User: The target is an HMA domain-containing protein from an Elusimicrobiota bacterium.

Target sequence: MRKSVLWGMLLLGGLAVAAPVKKAAPLAPGGYGATLPAFVCGGCAEWVQGHLAKDKRLTGVAVDPASRALTFRVKPGAPVTAAELQKALDAAATQMGMGADYTMTELKARGR

Starting minibinder: SLFELFQGPGFEEKVREFVENASVDDVLRLVRELRGVVKRSKRARMVLFYLQQDIYDYRQEHPGSERARELKKISEFISEIYDEQ

Folding the sequences together gives this model.
């Protein structure tokens, strides 16, 4: 008997891998957007924006609670990784102390 | 102590009513009280969280009002308290 049908085709089509960063490569300078899919607290947007804006490698940090979007720019010559950004978001959730989940998904360069 | 008003069940609705009706000075006084106990009181963290959310809701419902601008400054102070954690 034989079930030679490989699950190798379960490669996820790369789509599941597009969210997490496996390597801590610095982000190129420029604008970025990400989704915060579990972000449900409108009053927290200013907290998260202010927390991330302390990182001098970033500018233009904004959280829109209605679209659950995080946007920011990476300055030239100021390497920052997606993993460092995720750690900062996780720290913001922990400091607030209410069990918030600020996991990023769909981190993408936005062209500016 | 203003914080004692928010110890019992139903405190979430009391916090919303407080943001909507109390003087801005009293809201600020409550936040200062909560800052003093937030490291050791889960209820104080919860009241801070609901205050910030209810201030946000008030500002969406009353854009441009003087009270909304004053409450925004208190929300910014709540964020500074989170930074201290």
């Amino acid at each position: 008997m034989r079930k030679s049908v490989l699950w190798g085709m379960l490669l996820l089509g790369g789509l599941a891998v597009a969210a997490p960063v496996k390597k801590a490569a610095p982000l190129a300078p420029g604008g970025y957007g990400a989704t915060l899919p579990a972000f449900v607290c409108g009053g927290c947007a200013e907290w998260v924006q202010g927390h991330l804006a302390k990182d001098k490698r970033l500018t233009g940090v904004a959280v829109d609670p209605a679209s659950r979007a995080l946007t920011f720019r990476v300055k030239p010559g100021a390497p920052v990784t997606a993993a460092e950004l995720q750690k900062a978001l996780d720290a913001a959730a922990t400091q607030m102390g209410m069990g918030a989940d600020y996991t990023m998904t769909e981190l993408k360069a936005r062209g500016r | 102590s203003l914080f004692e008003l928010f110890q019992g069940p139903g405190f979430e609705e009391k916090v919303r009513e407080f943001v909507e009706n109390a003087s801005v000075d009293d809201v600020l006084r409550l936040v200062r009280e909560l800052r003093g106990v937030v490291k050791r009181s889960k209820r104080a963290r919860m009241v801070l969280f609901y205050l910030q959310q209810d201030i946000y809701d008030y500002r969406q419902e009353h854009p441009g009002s003087e009270r909304a601008r004053e409450l925004k400054k208190i929300s910014e102070f709540i964020s500074e308290i989170y930074d201290e954690q």

All structures and binding effects here are computed predictions rather than measurements.

In the first trial, can Y82W out-bind the starting design?

Expert: No, it is predicted to fall short. On the binder's fifth helix, Trp82 keeps what Tyr82 has: packing against the target's Trp47 and Met96, and a backbone hydrogen bond to its Gln95. The larger ring may fit less well, though the contacts don't show why.

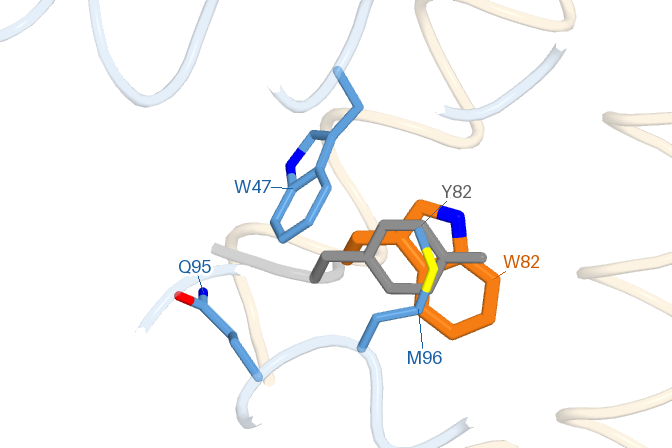
Y82W beside the target's Trp47, Gln95 and Met96, with the old side chain gray, the new one orange and target residues blue. Here and below, any dashes link polar atoms that lie close in one sampled model; some don't hold up in repeat predictions, and the text doesn't count them.

User: Does Y82E make the binder stick better?

Expert: No, predicted binding is far worse, and no reliable complex emerges. A charged carboxylate is probably a poor substitute for a ring against the target's nonpolar Trp47 and Met96.

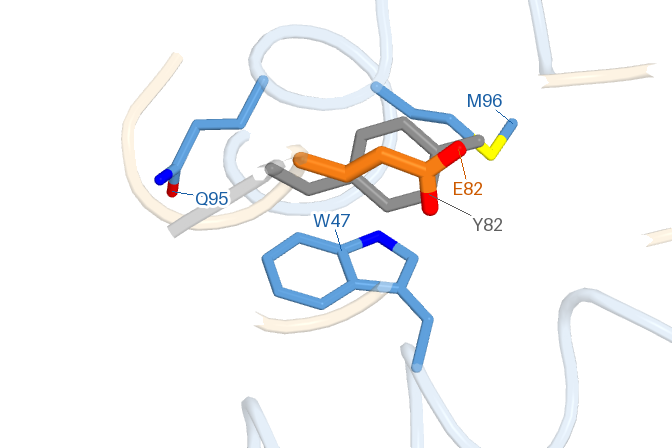
Y82E, overlaid on the earlier pose, near the target's Trp47, Gln95 and Met96.

User: Is complex formation favored or disfavored by D54N/S75R?

Expert: Favored in the model, so this becomes the current lead. Binder position 54 makes no steady contact before or after. On the fifth helix, Ser75 only grazes the target's Glu46, whereas Arg75 packs against it, forms a salt bridge with it and hydrogen-bonds to the target's Gly43 backbone. Elsewhere, the binder's Gln52 and Tyr56 gain contacts while its Asp83 and Gln85 lose some. Arginine is the likelier contributor, but the two edits are not separated.

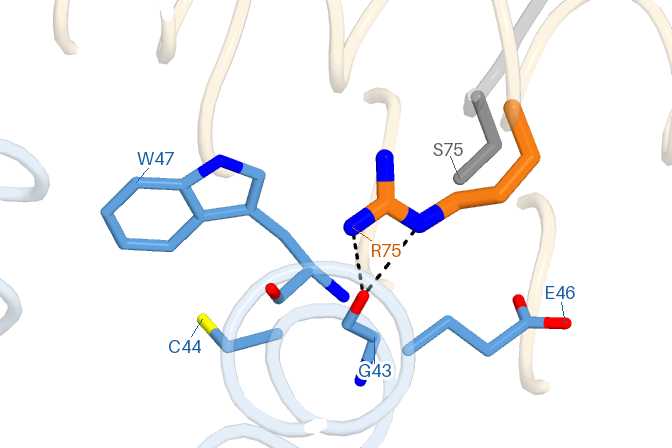
S75R with the target's Gly43, Cys44, Glu46 and Trp47.

User: Is M46Y/R75Y a stronger binder than the current lead?

Expert: No, it is predicted to be much weaker, with no dependable pose. The binder's Met46, on the fourth helix, rests against the target's Met98, where a rigid ring may not fit. Tyr75 also cannot form a salt bridge with the target's Glu46. Either edit could be responsible.

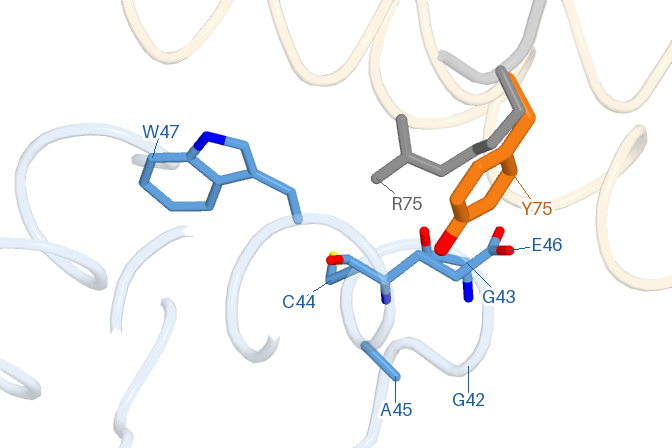
R75Y, overlaid on the earlier pose, near the target's Gly42 through Trp47.

User: Weaker or stronger: the binder with R45E/R75K?

Expert: Much weaker by prediction, with no convincing placement on the target. The binder's Arg45 has no steady contact, but reversing its charge could still matter. Lys75 stays positive, yet lacks the longer reach and multiple hydrogen-bond donors that arginine offers the target's Glu46 and Gly43. The pairing leaves the cause open.

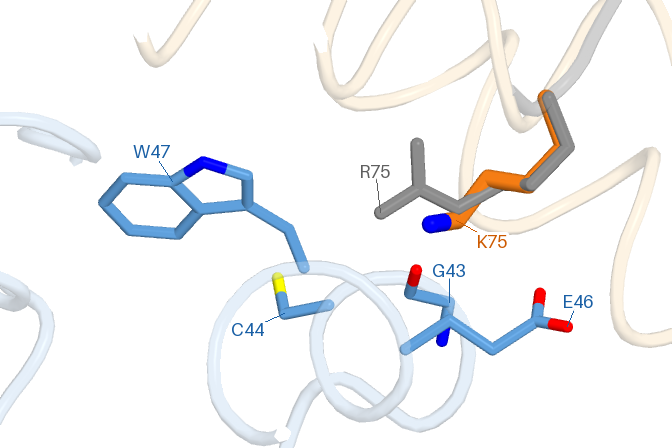
R75K, overlaid on the earlier pose, near the target's Gly43, Cys44, Glu46 and Trp47.

User: Can F49Y out-bind the current lead?

Expert: Yes, it is predicted to, and Tyr49 is carried forward. Like the phenylalanine, this fourth-helix ring lies against the target's Cys41, Cys44, Met96 and Met98, a sulfur-rich patch that suits aromatics. The hydroxyl adds no new contact to explain the gain.

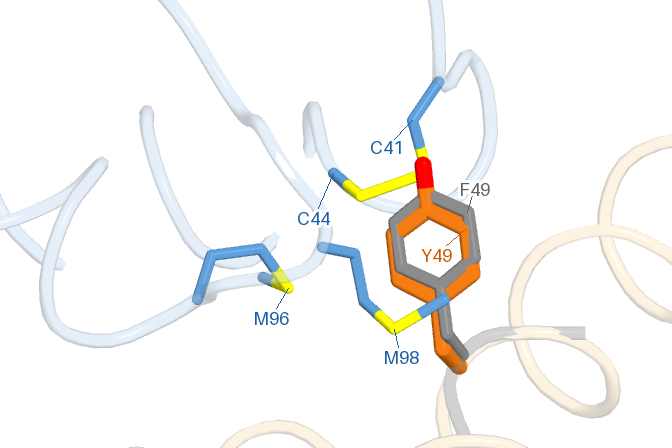
F49Y with the target's Cys41, Cys44, Met96 and Met98.

User: Does Y56N improve binding?

Expert: No, computed binding drops sharply and the pose becomes uncertain. Tyr56, on the binder's fourth helix, covers the target's Gly42, Gly43 and Pro65. Glycines leave backbone exposed for a flat ring to lie on, and asparagine is probably too small and polar to do the same.

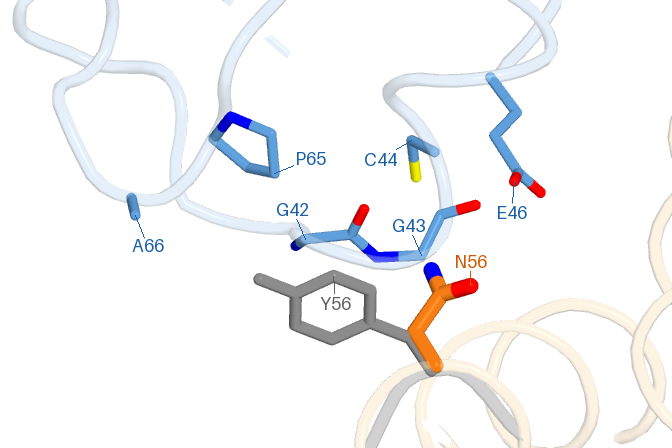
Y56N, overlaid on the earlier pose, near the target's Gly42, Gly43, Cys44, Glu46, Pro65 and Ala66.

User: Does Q53I favor or disfavor the complex?

Expert: It strongly disfavors it in the prediction. The binder's Gln53, also on the fourth helix, hydrogen-bonds to the backbone of the target's Gly42 and Gly43. Ile53 merely touches the target's Cys41, and the binder's Tyr49 and Gln52 lose some packing. That exposed backbone seems to need a polar partner.

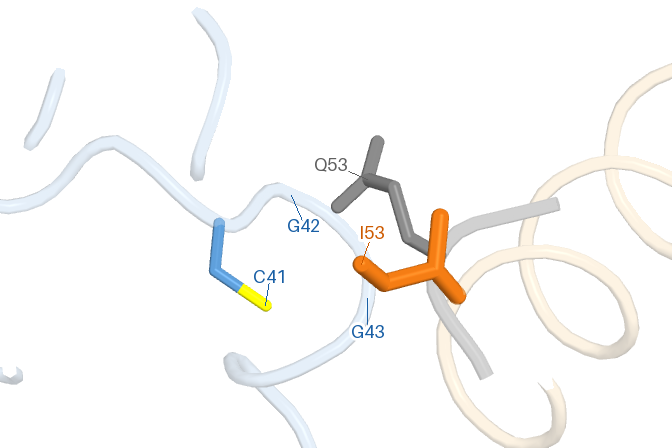
Q53I with the target's Cys41, Gly42 and Gly43.

User: Is the Y82K variant stronger than the current lead?

Expert: No, it is expected to be far weaker, and the model finds no trustworthy arrangement. Lysine's flexible chain and charged tip presumably cannot replace tyrosine's broad face against the target's Trp47 and Met96. Neither charge is tolerated here.

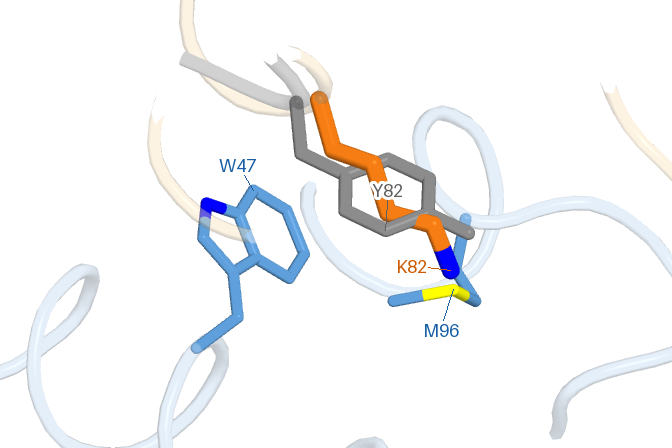
Y82K, overlaid on the earlier pose, near the target's Trp47 and Met96.

User: Weaker or stronger with Y49R/Y82A?

Expert: Far weaker in the model, with no settled pose. Both binder rings that flank the target's Met96 disappear: Arg49 brings charge to the cysteine and methionine patch, and Ala82 offers little to the target's Trp47. Their shares of the loss cannot be told apart.

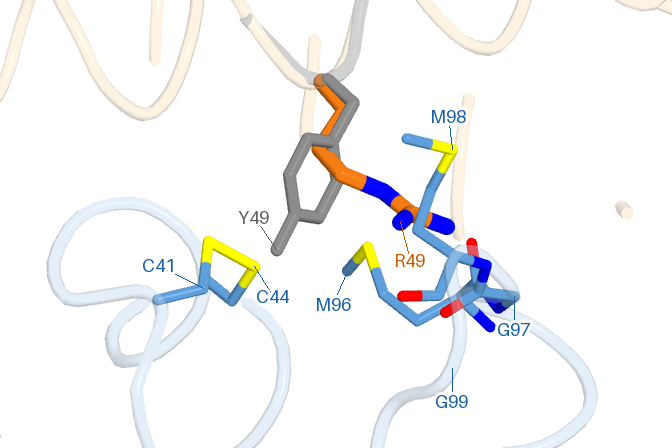
Y49R, overlaid on the earlier pose, near the target's Cys41, Cys44 and Met96 through Gly99.

User: Can Q85R beat the current lead?

Expert: No, the prediction is about a tie, so the edit is not kept. At the binder's C-terminus, Gln85 just brushes the target's Gln95, while Arg85 hydrogen-bonds to that residue's backbone. A bond from an exposed, probably mobile chain end may be worth little.

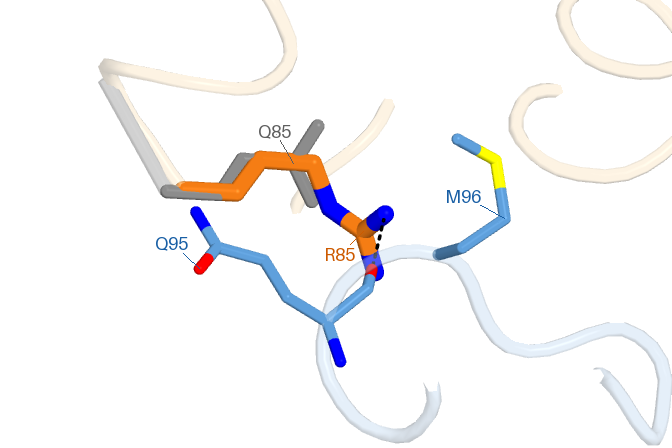
Q85R with the target's Gln95 and Met96.

User: Does R75S/D83A make the binder hold on better?

Expert: No, modeled binding is worse. Ser75 hydrogen-bonds to the target's Glu46 but gives up arginine's salt bridge and its bond to the target's Gly43. On the same helix, Asp83 has a hydrogen bond to the target's Trp47 and a salt bridge with its Lys54. Ala83 trades these for packing on Trp47 and a backbone bond to the target's Gln95. Losing two charge pairs plausibly hurts, though neither edit is isolated.

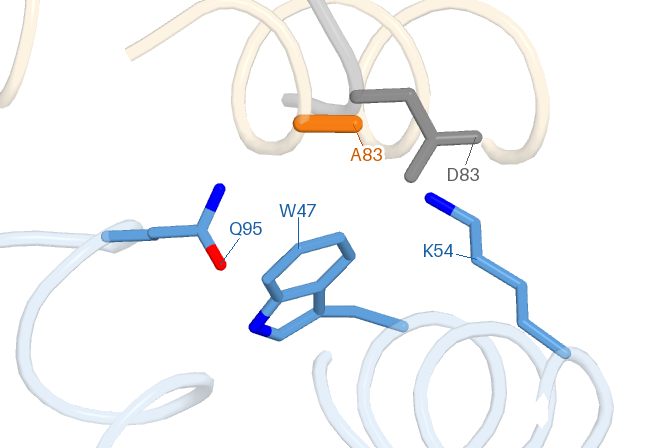
D83A with the target's Trp47, Lys54 and Gln95.

User: Is complex formation favored or disfavored by Y50E?

Expert: Heavily disfavored, according to the prediction, with no credible pose. The binder's Tyr50 makes only glancing contact with the target's Met98, which hardly explains so large a loss. The ring may support the binder's own fold, or a charge may be unwelcome beside that nonpolar patch.

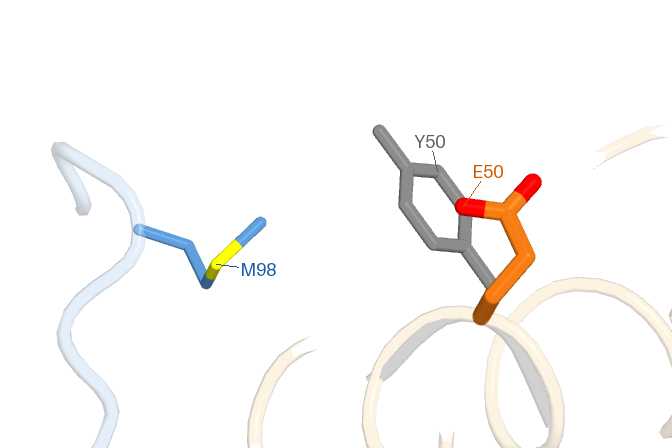
Y50E, overlaid on the earlier pose, near the target's Met98.

User: Does Y82Q give a stronger binder?

Expert: No, a far weaker one is predicted, without a reliable pose. Glutamine is neutral, so charge alone cannot account for the losses at this position. Lost ring packing against the target's Trp47 and Met96 probably contributes.

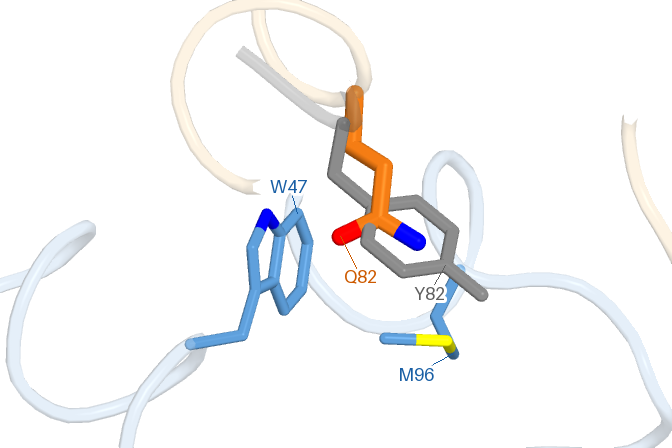
Y82Q with the target's Trp47 and Met96.

User: Weaker or stronger: the binder with D83Q?

Expert: Weaker, as modeled. Gln83 packs on the target's Trp47, hydrogen-bonds to its His51 and Lys54, and makes a backbone bond to its Gln95. However, aspartate's salt bridge with Lys54 is gone, and the binder's Tyr49, Gln52 and Ser79 each lose a contact. The new bonds apparently do not make up for this.

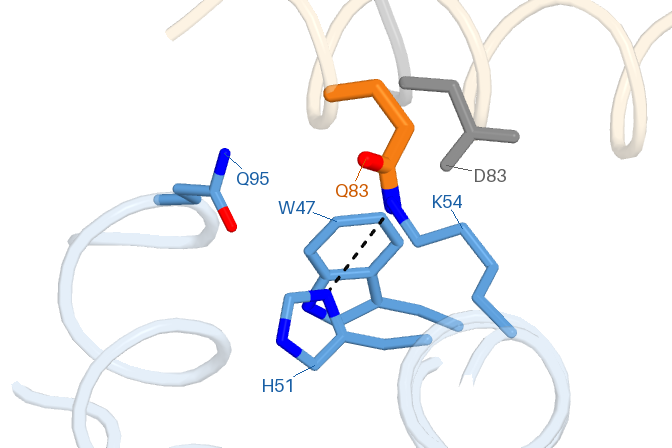
D83Q with the target's Trp47, His51, Lys54 and Gln95.

User: Can Q53M out-bind the current lead?

Expert: No, it is predicted to fall far short. Like isoleucine, Met53 touches the target's Cys41 and loses the hydrogen bonds to its Gly42 and Gly43. Methionine is unbranched and close to glutamine in size, which points to the missing amide rather than shape.

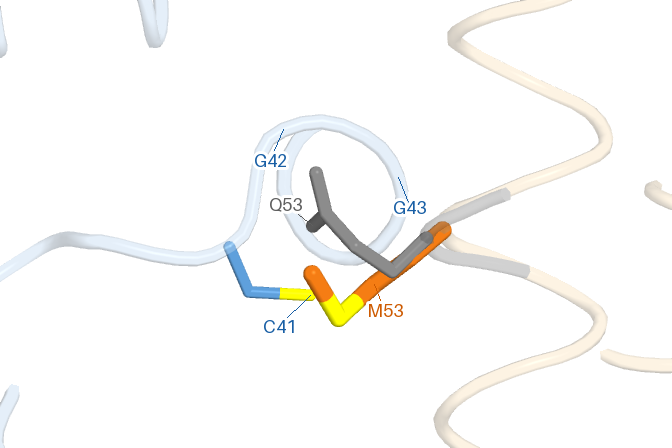
Q53M with the target's Cys41, Gly42 and Gly43.

User: Does D83E improve binding?

Expert: Yes, predicted binding improves, making this the current lead. Aspartate's hydrogen bond to the target's Trp47 and salt bridge with its Lys54 give way to packing against both, a hydrogen bond to its His51 and a backbone bond to its Gln95. The binder's Arg75 also gains contact with Trp47, while its Tyr56 leaves the target's Pro65. Glutamine has similar reach but fares worse, so length and negative charge probably help together, even without a direct salt bridge.

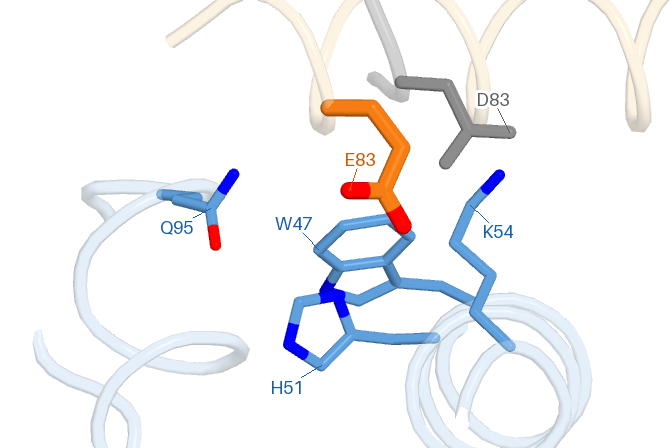
D83E with the target's Trp47, His51, Lys54 and Gln95.

User: Does Y82F favor or disfavor the complex?

Expert: It is computed to disfavor it greatly. Phe82 keeps the packing on the target's Trp47 and Met96 and the backbone bond to its Gln95. The binder's Arg75 loses touch with Trp47, and its Arg45 gains a bond to the Gln95 backbone. These small shifts don't explain the drop, but a ring alone is evidently not enough, and tyrosine's hydroxyl seems to matter.

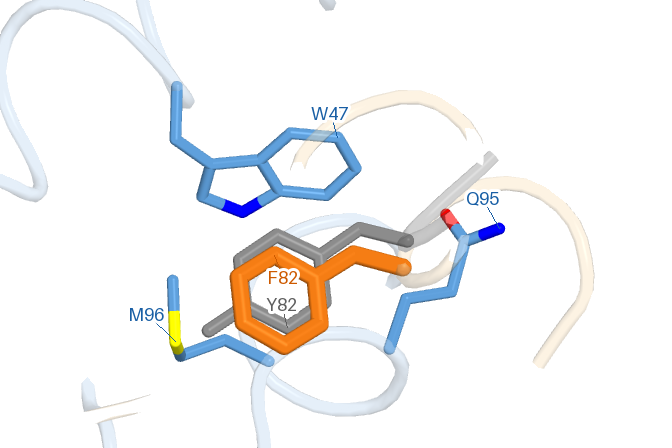
Y82F with the target's Trp47, Gln95 and Met96.

User: Is E83A stronger than the current lead?

Expert: No, it is predicted to be weaker. Ala83 still contacts the target's Trp47 and Gln95 but cannot reach its His51 or Lys54. The binder's Gln52, Arg75 and Tyr82 also lose a contact each, though its Arg45 gains one. This supports the value of a long acidic side chain here.

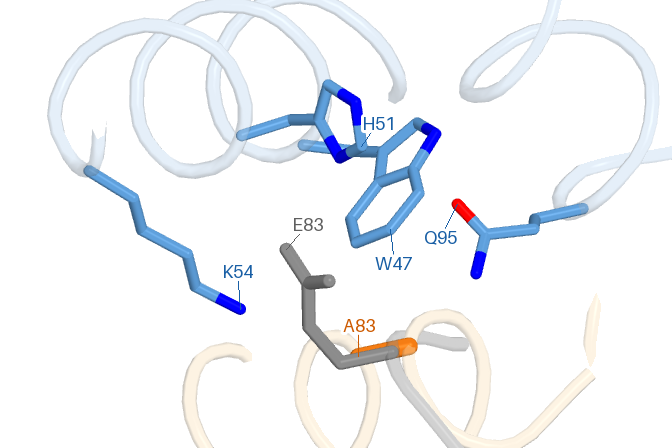
E83A with the target's Trp47, His51, Lys54 and Gln95.

User: Which design comes out best, and what does this target want?

Expert: The best carries F49Y/D54N/S75R/D83E. It is predicted to bind far better than the starting design, with a confidently modeled interface.

Final sequence: SLFELFQGPGFEEKVREFVENASVDDVLRLVRELRGVVKRSKRARMVLYYLQQNIYDYRQEHPGSERARELKKIREFISEIYEEQ

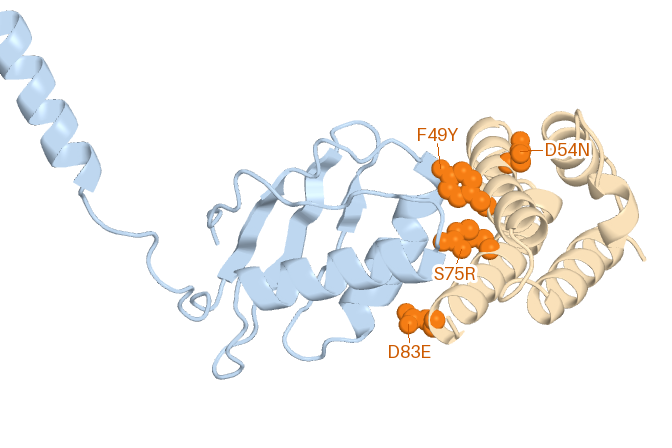
The final complex, with the target pale blue, the binder pale orange and side chains that differ from the start as orange spheres.

The predictions favor an aromatic center on the binder's fourth and fifth helices: Tyr49 on the target's cysteine and methionine patch, Tyr56 over its Gly42 and Gly43, and Tyr82 against its Trp47 and Met96. Position 82 prefers tyrosine to every replacement tried, including other rings. The binder's Gln53 supplies an amide for the target's exposed glycine backbone.

Around that center, they favor complementary charges: the binder's Arg59 and Arg75 pair with the target's Glu46, and its Glu83 reaches the target's His51 and Lys54. Arg59 is never varied, and Arg75 changes only alongside other edits, so their individual worth is less certain.

On the binder, the predictions argue against small or charged replacements for the interface tyrosines, nonpolar residues at 53, glutamate at 50 and neutral residues at 83. An extra hydrogen bond from position 85 brings no clear predicted gain.